# Minibinder designs against DinB

The target is the damage-inducible protein DinB from Bacillaceae.

Target sequence: MKRTAKIFNYHAWSTDKLLRYIEKEVPDTFSAEINSVFPSIKDTFQHQYEVDCLWYGRMNNNFHIEEGSLSSPQDYRNAFQALHQEIERFISESYDFNREVRYSTSTGEEFTNNEEELLQHLVNHGTYHRGNISAMLRQQGYAGHSTDYIYYLRELEG

Starting binder sequence: MRRLTRAEQRRRARALVARVLRERPDLRDQREIRVYAPRRSISKEVLYEFARLYREETGTTVALDF

Computed backbone of the complex, before any changes:
């Protein structure tokens, strides 16, 4: 498995793992208002979903219209699984991530970056916000749920 | 869910064209783009009209994925 595929598989694994934990063990925390970067855990996952779509769309010339009625952890699990399966397929069909990706921001400013770096950014961004989610769980009086990369590697070994 | 009138369908399709052009101006230069649309949130009638209007405006073909 290529390194790029492995780090993205981690991103998908950690996203689903944290959502499953919340759904199963602490579902009332998901939409609760919190004085943080985003107003709730749900809003934080919504942000991750939108950014995942944005970077994937920039790399593969596509556009995702957001789901207008995502509300439960299961809704987000379904949405992320569908999106991440598409990205995993895109990665598996790619032979070279060394190509340059040109994109424009909504203000019209143009940038060019290496595709492998953009995939890394997508993964880093998700990891950053799942850290925020762990803090939000703590603020609500619950233990965080670890999604550190080392736990993913240990799961791969069985 | 209430069915949209034809006028409402056209209005939403035009809004979607404007949104894509604003948010993703980089897509304008492509021969074909793929648009992923959740079936529960947007009717097929709106999406087909969007694809027609987008092609008319840009020359770009839209492949819809449901």
């Amino acid at each position: 498995m290529k390194r790029t595929a492995k780090i993205f598989n981690y991103h998908a694994w950690s996203t689903d793992k944290l959502l499953r934990y919340i759904e199963k063990e602490v579902p009332d925390t998901f939409s609760a208002e919190i004085n943080s970067v985003f107003p709730s855990i749900k809003d934080t996952f919504q942000h991750q979903y939108e950014v995942d779509c944005l970077w994937y769309g920039r790399m593969n010339n596509n556009f995702h219209i957001e789901e207008g009625s995502l509300s439960s952890p299961q809704d987000y699990r379904n949405a992320f699984q569908a999106l991440h399966q598409e990205i995993e397929r895109f990665i598996s069909e790619s032979y070279d991530f060394n190509r340059e990706v040109r994109y424009s921001t909504s203000t019209g400013e143009e940038f060019t970056n290496n595709e492998e770096e953009l995939l890394q950014h997508l993964v880093n961004h998700g990891t950053y916000h799942r850290g925020n989610i762990s803090a939000m769980l703590r603020q609500q009086g619950y233990a965080g749920h670890s999604t550190d990369y080392i736990y993913y590697l240990r799961e791969l070994e069985g | 869910m209430r069915r949209l009138t034809r006028a409402e369908q056209r209005r939403r399709a035009r809004a979607l064209v404007a949104r894509v052009l604003r948010e993703r101006p980089d897509l304008r230069d492509q021969r074909e783009i793929r648009v992923y649309a959740p079936r529960r949130s947007i009717s097929k009638e709106v999406l087909y009209e969007f694809a027609r209007l987008y092609r008319e405006e840009t020359g770009t073909t839209v492949a819809l994925d449901f």

All structures and binding effects described here are computer predictions, and none comes from a laboratory test.

## 1. Positions 24 and 25

The first design puts lysine in place of the binder's Arg24 and isoleucine in place of its Pro25. From a loop, Arg24 hydrogen-bonds to the target backbone at Gly57 and Asn62 and lies against Gly57, Arg58 and Phe63. Pro25, in the second helix, rests on target Ser104.

With these mutations, the binder is predicted to bind much less tightly, and both are dropped. No reliable binding arrangement emerges. Lysine may bridge backbone oxygens less well, and isoleucine lacks proline's rigidity, but their effects cannot be separated here.

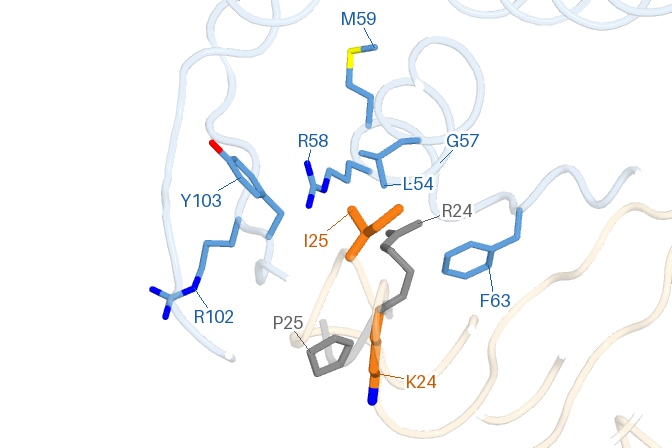
Lysine in place of Arg24 and isoleucine in place of Pro25, near target Gly57, Arg58 and Phe63, with old side chains gray, new ones orange and target residues blue. The close-ups each come from a single predicted structure, whose polar contacts are dashed; the text counts only contacts that most of the models share.

## 2. Positions 34 and 37

Isoleucine goes in place of both Arg34 and Ala37 in the binder's first strand. Arg34 pairs through its backbone with target Asn61 and Phe63, while Ala37 only grazes target Ile65.

There is reason to expect weaker binding, so the parent sequence (the best so far) stays. Both positions keep their contacts, and binder Arg39 even gains a salt bridge to target Glu66. The contacts do not explain the decline.

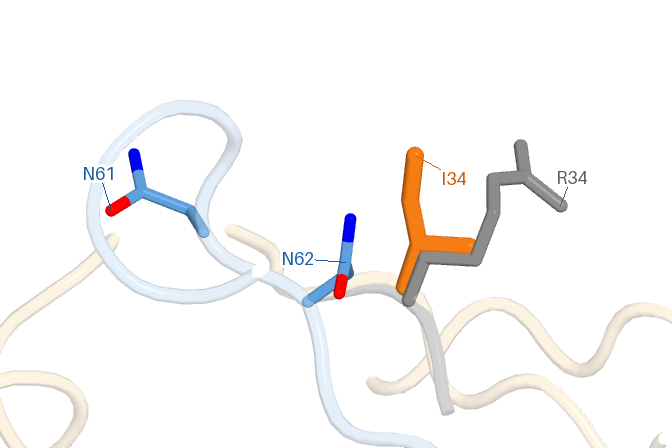
Isoleucine in place of Arg34, beside target Asn61 and Asn62.

## 3. Position 20

This design has methionine in place of Val20, which packs from the binder's first helix against target Phe63.

The variant shows improved predicted binding and becomes the parent sequence. Met20 meets the same aromatic ring, and its longer, flexible, nonpolar side chain probably fits against it more closely.

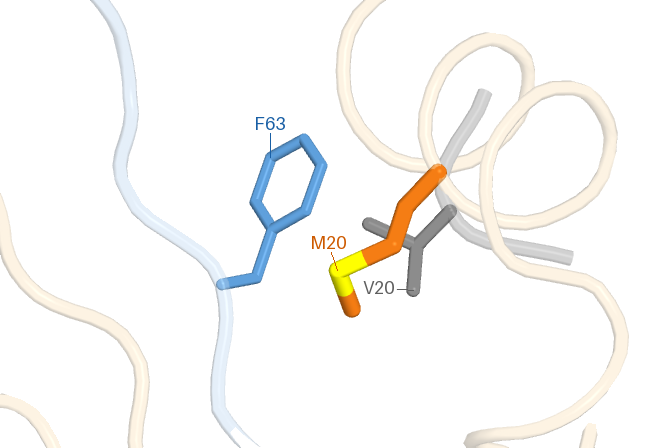
Methionine in place of Val20, beside target Phe63.

## 4. Positions 30 and 38

Arginine goes in place of two binder loop residues: Gln30, which lies against target Asn61, and Pro38, which lies against target Ile65 and Glu67.

The variant's modelled binding falls far short of the parent sequence's, and it is set aside. Its position on the target is uncertain. Long, charged side chains may fit these spots poorly, or the loop may need proline's stiffness.

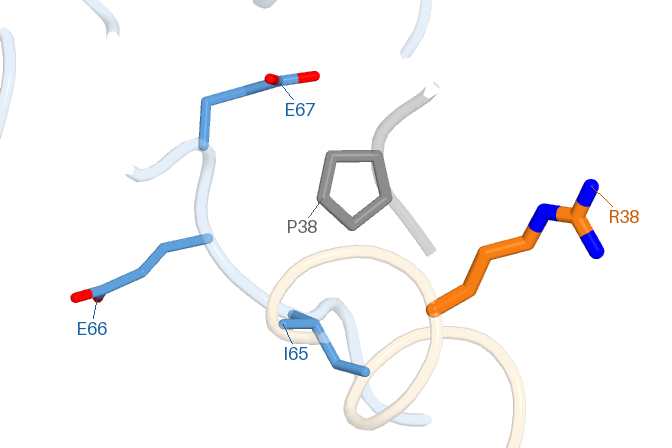
Arginine in place of Pro38, overlaid on the earlier pose near target Ile65, Glu66 and Glu67.

## 5. Positions 26 and 35

The binder receives serine in place of Asp26 and threonine in place of Val35. Helical Asp26 just brushes target Ser104, and Val35, in the strand, packs against target Ile65.

The computed effect on binding is strongly unfavorable, and neither mutation is kept. The binder finds no dependable placement. Threonine's hydroxyl plausibly spoils a nonpolar contact, although Ser26 could also be responsible.

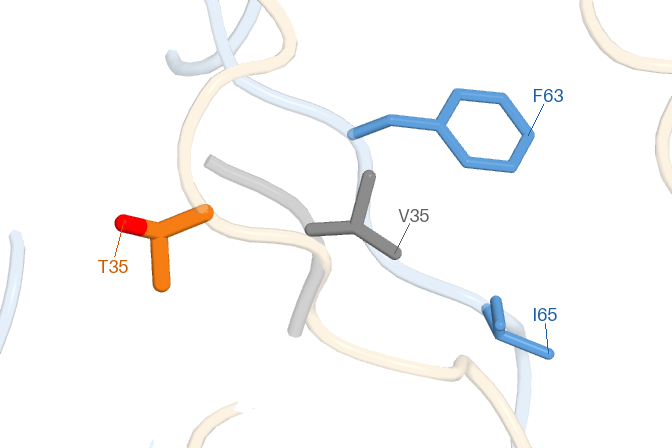
Threonine in place of Val35, overlaid on the earlier pose near target Phe63 and Ile65.

## 6. Positions 33 and 39

This design carries alanine in place of Ile33 and tryptophan in place of Arg39. The binder's strand residue Ile33 grazes target Asn61, and its loop residue Arg39 has no lasting target contact.

The pair is predicted to lower affinity and is discarded. Neither new side chain engages the target steadily. Binder Val35 and Ser41 gain contacts, but Leu27 and Gln30 lose their packing on target Asn61, perhaps because Ile33 supports that part of the binder.

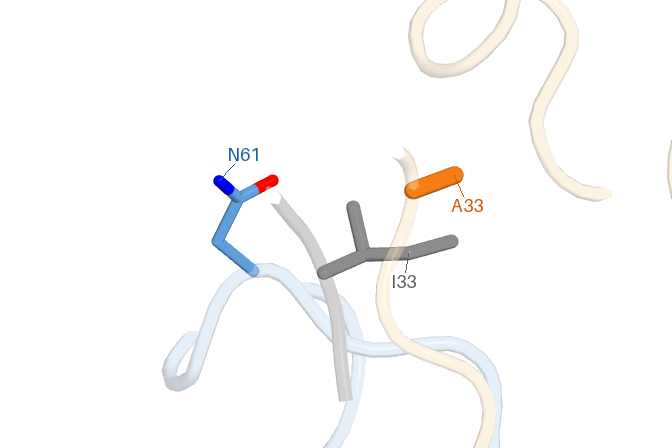
Alanine in place of Ile33, near target Asn61.

## 7. Positions 34 and 41

The binder takes threonine in place of Arg34 and glycine in place of Ser41. Arg34 pairs with the target backbone at Asn61 and Phe63, while Ser41, in a loop, skims target Glu66, Glu67 and Gly68.

With these mutations, the binder is predicted to bind more tightly, and both enter the parent sequence. Thr34 preserves the pairing, Gly41 makes no steady contact, and binder Ile42 leaves target Ile65. The contacts offer no explanation. Threonine suits strands, but so does isoleucine in design 2, so the benefit could equally come from glycine relaxing the loop.

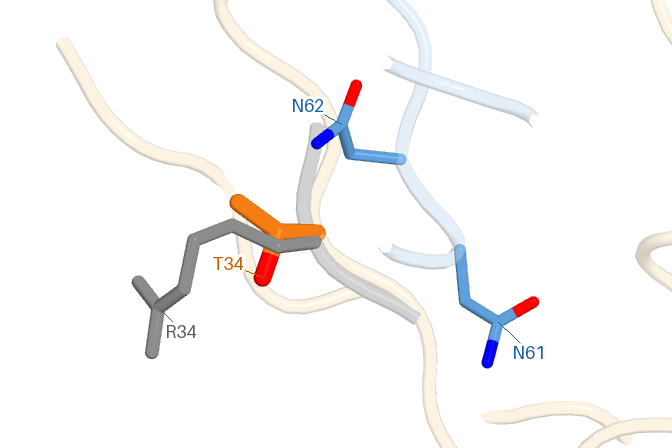
Threonine in place of Arg34, beside target Asn61 and Asn62.

## 8. Position 19

Here phenylalanine stands in place of Arg19, a residue of the binder's first helix that packs on target Phe63 and forms a salt bridge with target Glu66.

There is reason to expect much weaker binding, and Arg19 stays. The complex cannot be modelled with confidence. Phenylalanine offers nonpolar surface but no charge, so losing the salt bridge is a likely cause.

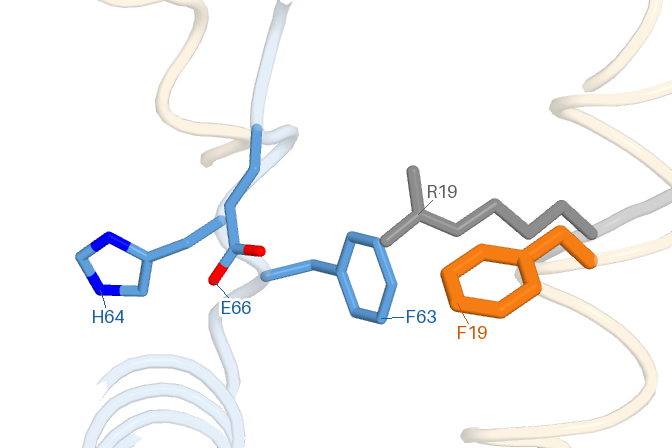
Phenylalanine in place of Arg19, near target Phe63, His64 and Glu66.

## 9. Position 25

The sole mutation is isoleucine in place of the binder's Pro25, which now rests on target Ser104 and Thr105.

The variant shows sharply reduced predicted binding and is dropped. It has no well-defined pose. Proline probably shapes the start of the second helix, positioning neighboring Arg24. This mutation alone could account for design 1, leaving lysine's effect unknown.

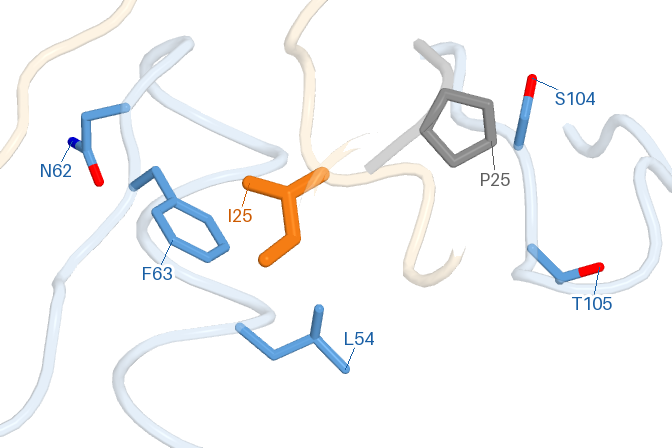
Isoleucine in place of Pro25, overlaid on the earlier pose near target Phe63, Ser104 and Thr105.

## 10. Position 24

This design has tyrosine in place of the binder's Arg24, which hydrogen-bonds to the target backbone at Gly57 and Asn62 and packs against Phe63.

Its computed binding greatly underperforms the parent sequence, which is retained. No convincing arrangement is found. A rigid ring probably cannot reach those backbone groups as a slender, flexible hydrogen-bond donor can.

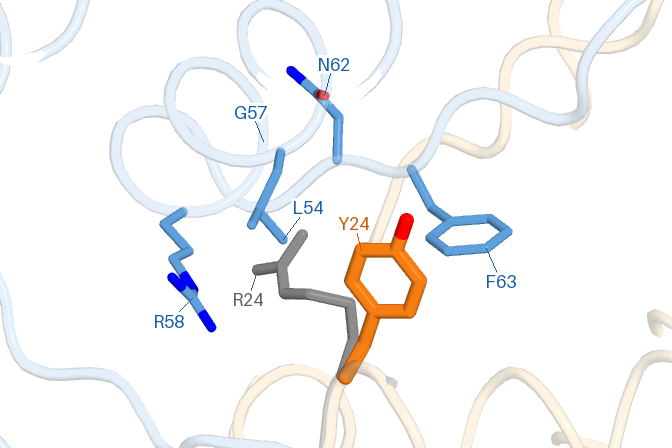
Tyrosine in place of Arg24, overlaid on the earlier pose near target Gly57, Asn62 and Phe63.

## 11. Positions 30 and 36

The binder gets glutamate in place of Gln30 and alanine in place of Tyr36. Gln30 hydrogen-bonds to target Asn61. Tyr36, in the strand, packs on target Asn62, His64 and Glu86 and pairs with the backbone of Phe63 and Ile65.

The predicted effect is heavily unfavorable for binding, and both mutations are left behind. The binder's placement is unresolved. Glutamate removes a hydrogen-bond donor, while alanine removes packing surface and favors strands less. Either could be the cause.

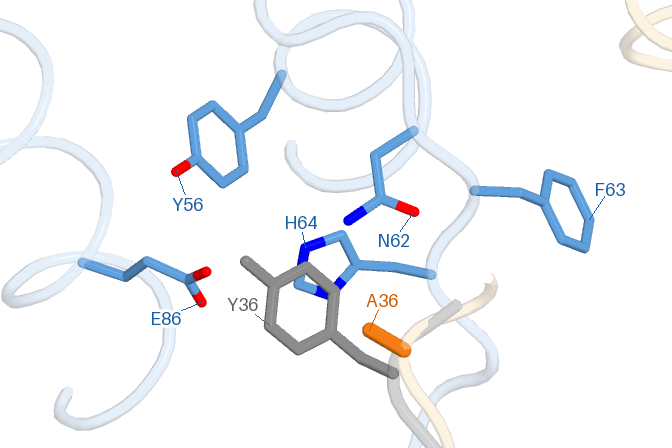
Alanine in place of Tyr36, near target Asn62, His64 and Glu86.

## 12. Positions 24 and 39

This design puts glutamine in place of Arg24 and tyrosine in place of Arg39. Binder Arg24 bonds to the target backbone at Gly57 and Asn62, close to the like-charged target Arg58. Binder Arg39 has no steady partner.

The variant is modelled as affinity-lowering and is not adopted. Gln24 packs on target Leu54, Gly57 and Phe63 and keeps the Asn62 bond, but loses the one to Gly57. Tyr39 reaches target Leu70 and Ala79, and binder Asp26 bonds to target Ser104. Meanwhile, binder Gln30 and Thr34 lose hydrogen bonds to target Asn61, and Pro38 leaves target Ile65. These central losses seem to outweigh the new contacts and any relief of charge repulsion.

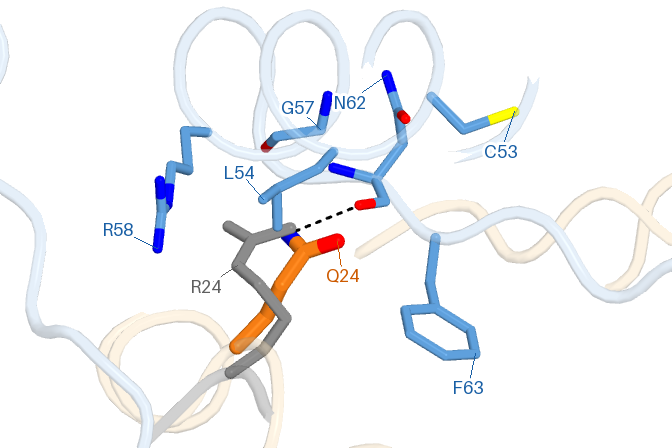
Glutamine in place of Arg24, among target Leu54, Gly57, Asn62 and Phe63.

## 13. Positions 25 and 35

The binder has valine in place of Pro25, which touches target Ser104 and Thr105, and alanine in place of Val35, which touches target Ile65.

With this pair, the binder is expected to bind far less tightly, so the parent sequence stands. No trustworthy pose results. Valine is branched like the isoleucine of design 9 and may disturb the helix similarly, while alanine offers Ile65 less surface.

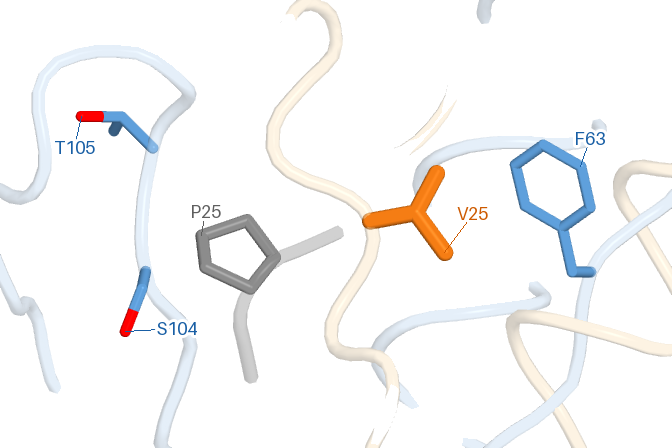
Valine in place of Pro25, overlaid on the earlier pose near target Phe63, Ser104 and Thr105.

## 14. Positions 25 and 27

Valine in place of Pro25 now accompanies tyrosine in place of Leu27. From the binder's second helix, Pro25 meets target Ser104 and Thr105, and Leu27 meets target Asn61.

There is reason to expect far weaker binding, and neither mutation is retained. The docking is again uncertain. Losing proline may be sufficient, so little can be concluded about Tyr27.

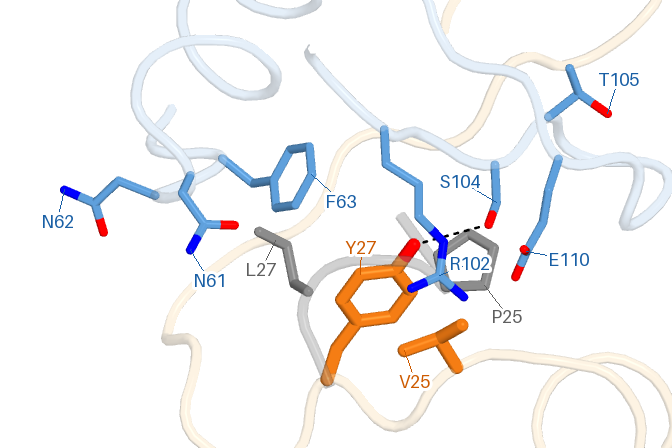
Tyrosine in place of Leu27 and valine in place of Pro25, near target Asn61, Ser104 and Thr105.

## 15. Positions 36 and 50

This design has isoleucine in place of Tyr36 and leucine in place of Phe50. Binder Tyr36 covers target Asn62, His64 and Glu86 while pairing with the target backbone. Phe50, in the binder's third helix, has no lasting target contact.

The variant shows improved computed binding and becomes the parent sequence. Ile36 gives up Glu86 but keeps the other contacts, and Leu50 grazes target Ile65. Binder Leu27 gains packing on target Phe63, and Ile42 returns to target Ile65. Isoleucine may steady the strand, or the smaller leucine may let the binder settle closer.

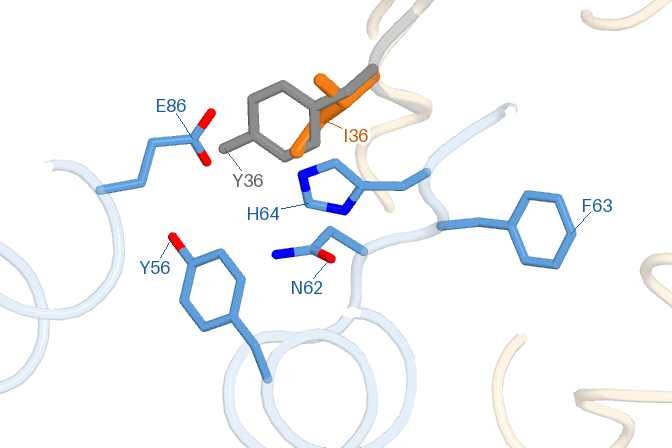
Isoleucine in place of Tyr36, near target Asn62, His64 and Glu86.

## 16. Positions 24 and 40

The binder's loops receive tyrosine in place of Arg24 and alanine in place of Arg40. Arg24 still bonds to the target backbone at Gly57 and Asn62, whereas Arg40 only brushes target Ser69.

Predicted binding lags far behind the parent sequence, and the design is dropped. No reliable pose is obtained. This echoes design 10, so Tyr24 is the likelier cause.

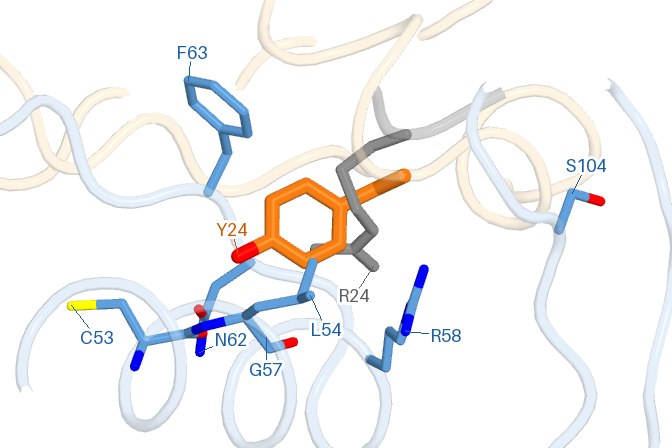
Tyrosine in place of Arg24, overlaid on the earlier pose near target Gly57, Asn62 and Phe63.

## 17. Position 36

This design has leucine in place of the binder's Ile36, which packs on target Asn62 and His64 and pairs with the backbone of Phe63 and Ile65.

The modelled effect is unfavorable for binding, and Ile36 stays. Leucine makes the same contacts, so shape probably matters: isoleucine branches nearer the backbone, which favors an extended strand.

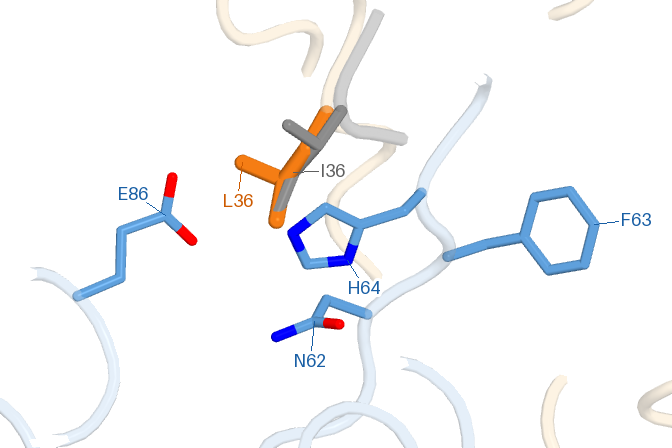
Leucine in place of Ile36, near target Asn62, Phe63 and His64.

## What the predictions favor

The best design overall is design 15, carrying Met20, Thr34, Ile36, Gly41 and Leu50. Its interface is modelled with confidence, and its predicted binding is far better than the starting binder's.

Final binder sequence: MRRLTRAEQRRRARALVARMLRERPDLRDQREITVIAPRRGISKEVLYELARLYREETGTTVALDF

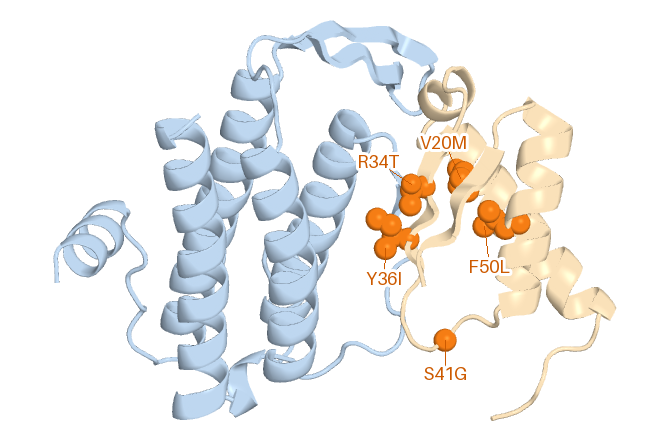
The final complex, with the target pale blue, the binder pale orange and side chains that differ from the start as orange spheres.

The predictions favor a binder strand that pairs with the target backbone from Asn61 to Ile65 through positions 34 and 36. Isoleucine suits 36 better than leucine, and threonine works at 34, though its own contribution is untested. Target Phe63 calls for nonpolar cover from binder Met20 and Leu27, and target Ile65 for cover from Val35, Pro38 and Ile42.

Around this core, the models favor arginine at binder position 19 for target Glu66, and arginine at 24 for the target backbone at Gly57 and Asn62. Binder Pro25 belongs against target Ser104 and Thr105, with Gln30 hydrogen-bonding to target Asn61.

The clearest things to avoid in the binder are phenylalanine at 19, tyrosine at 24 and replacing Pro25 with a branched residue. Charge at 30 or 38, a smaller or polar residue at 35, and alanine at 33 or 36 are also suspect, though seen only in pairs. Extra contacts at the rim are not expected to compensate for loosening the central strand.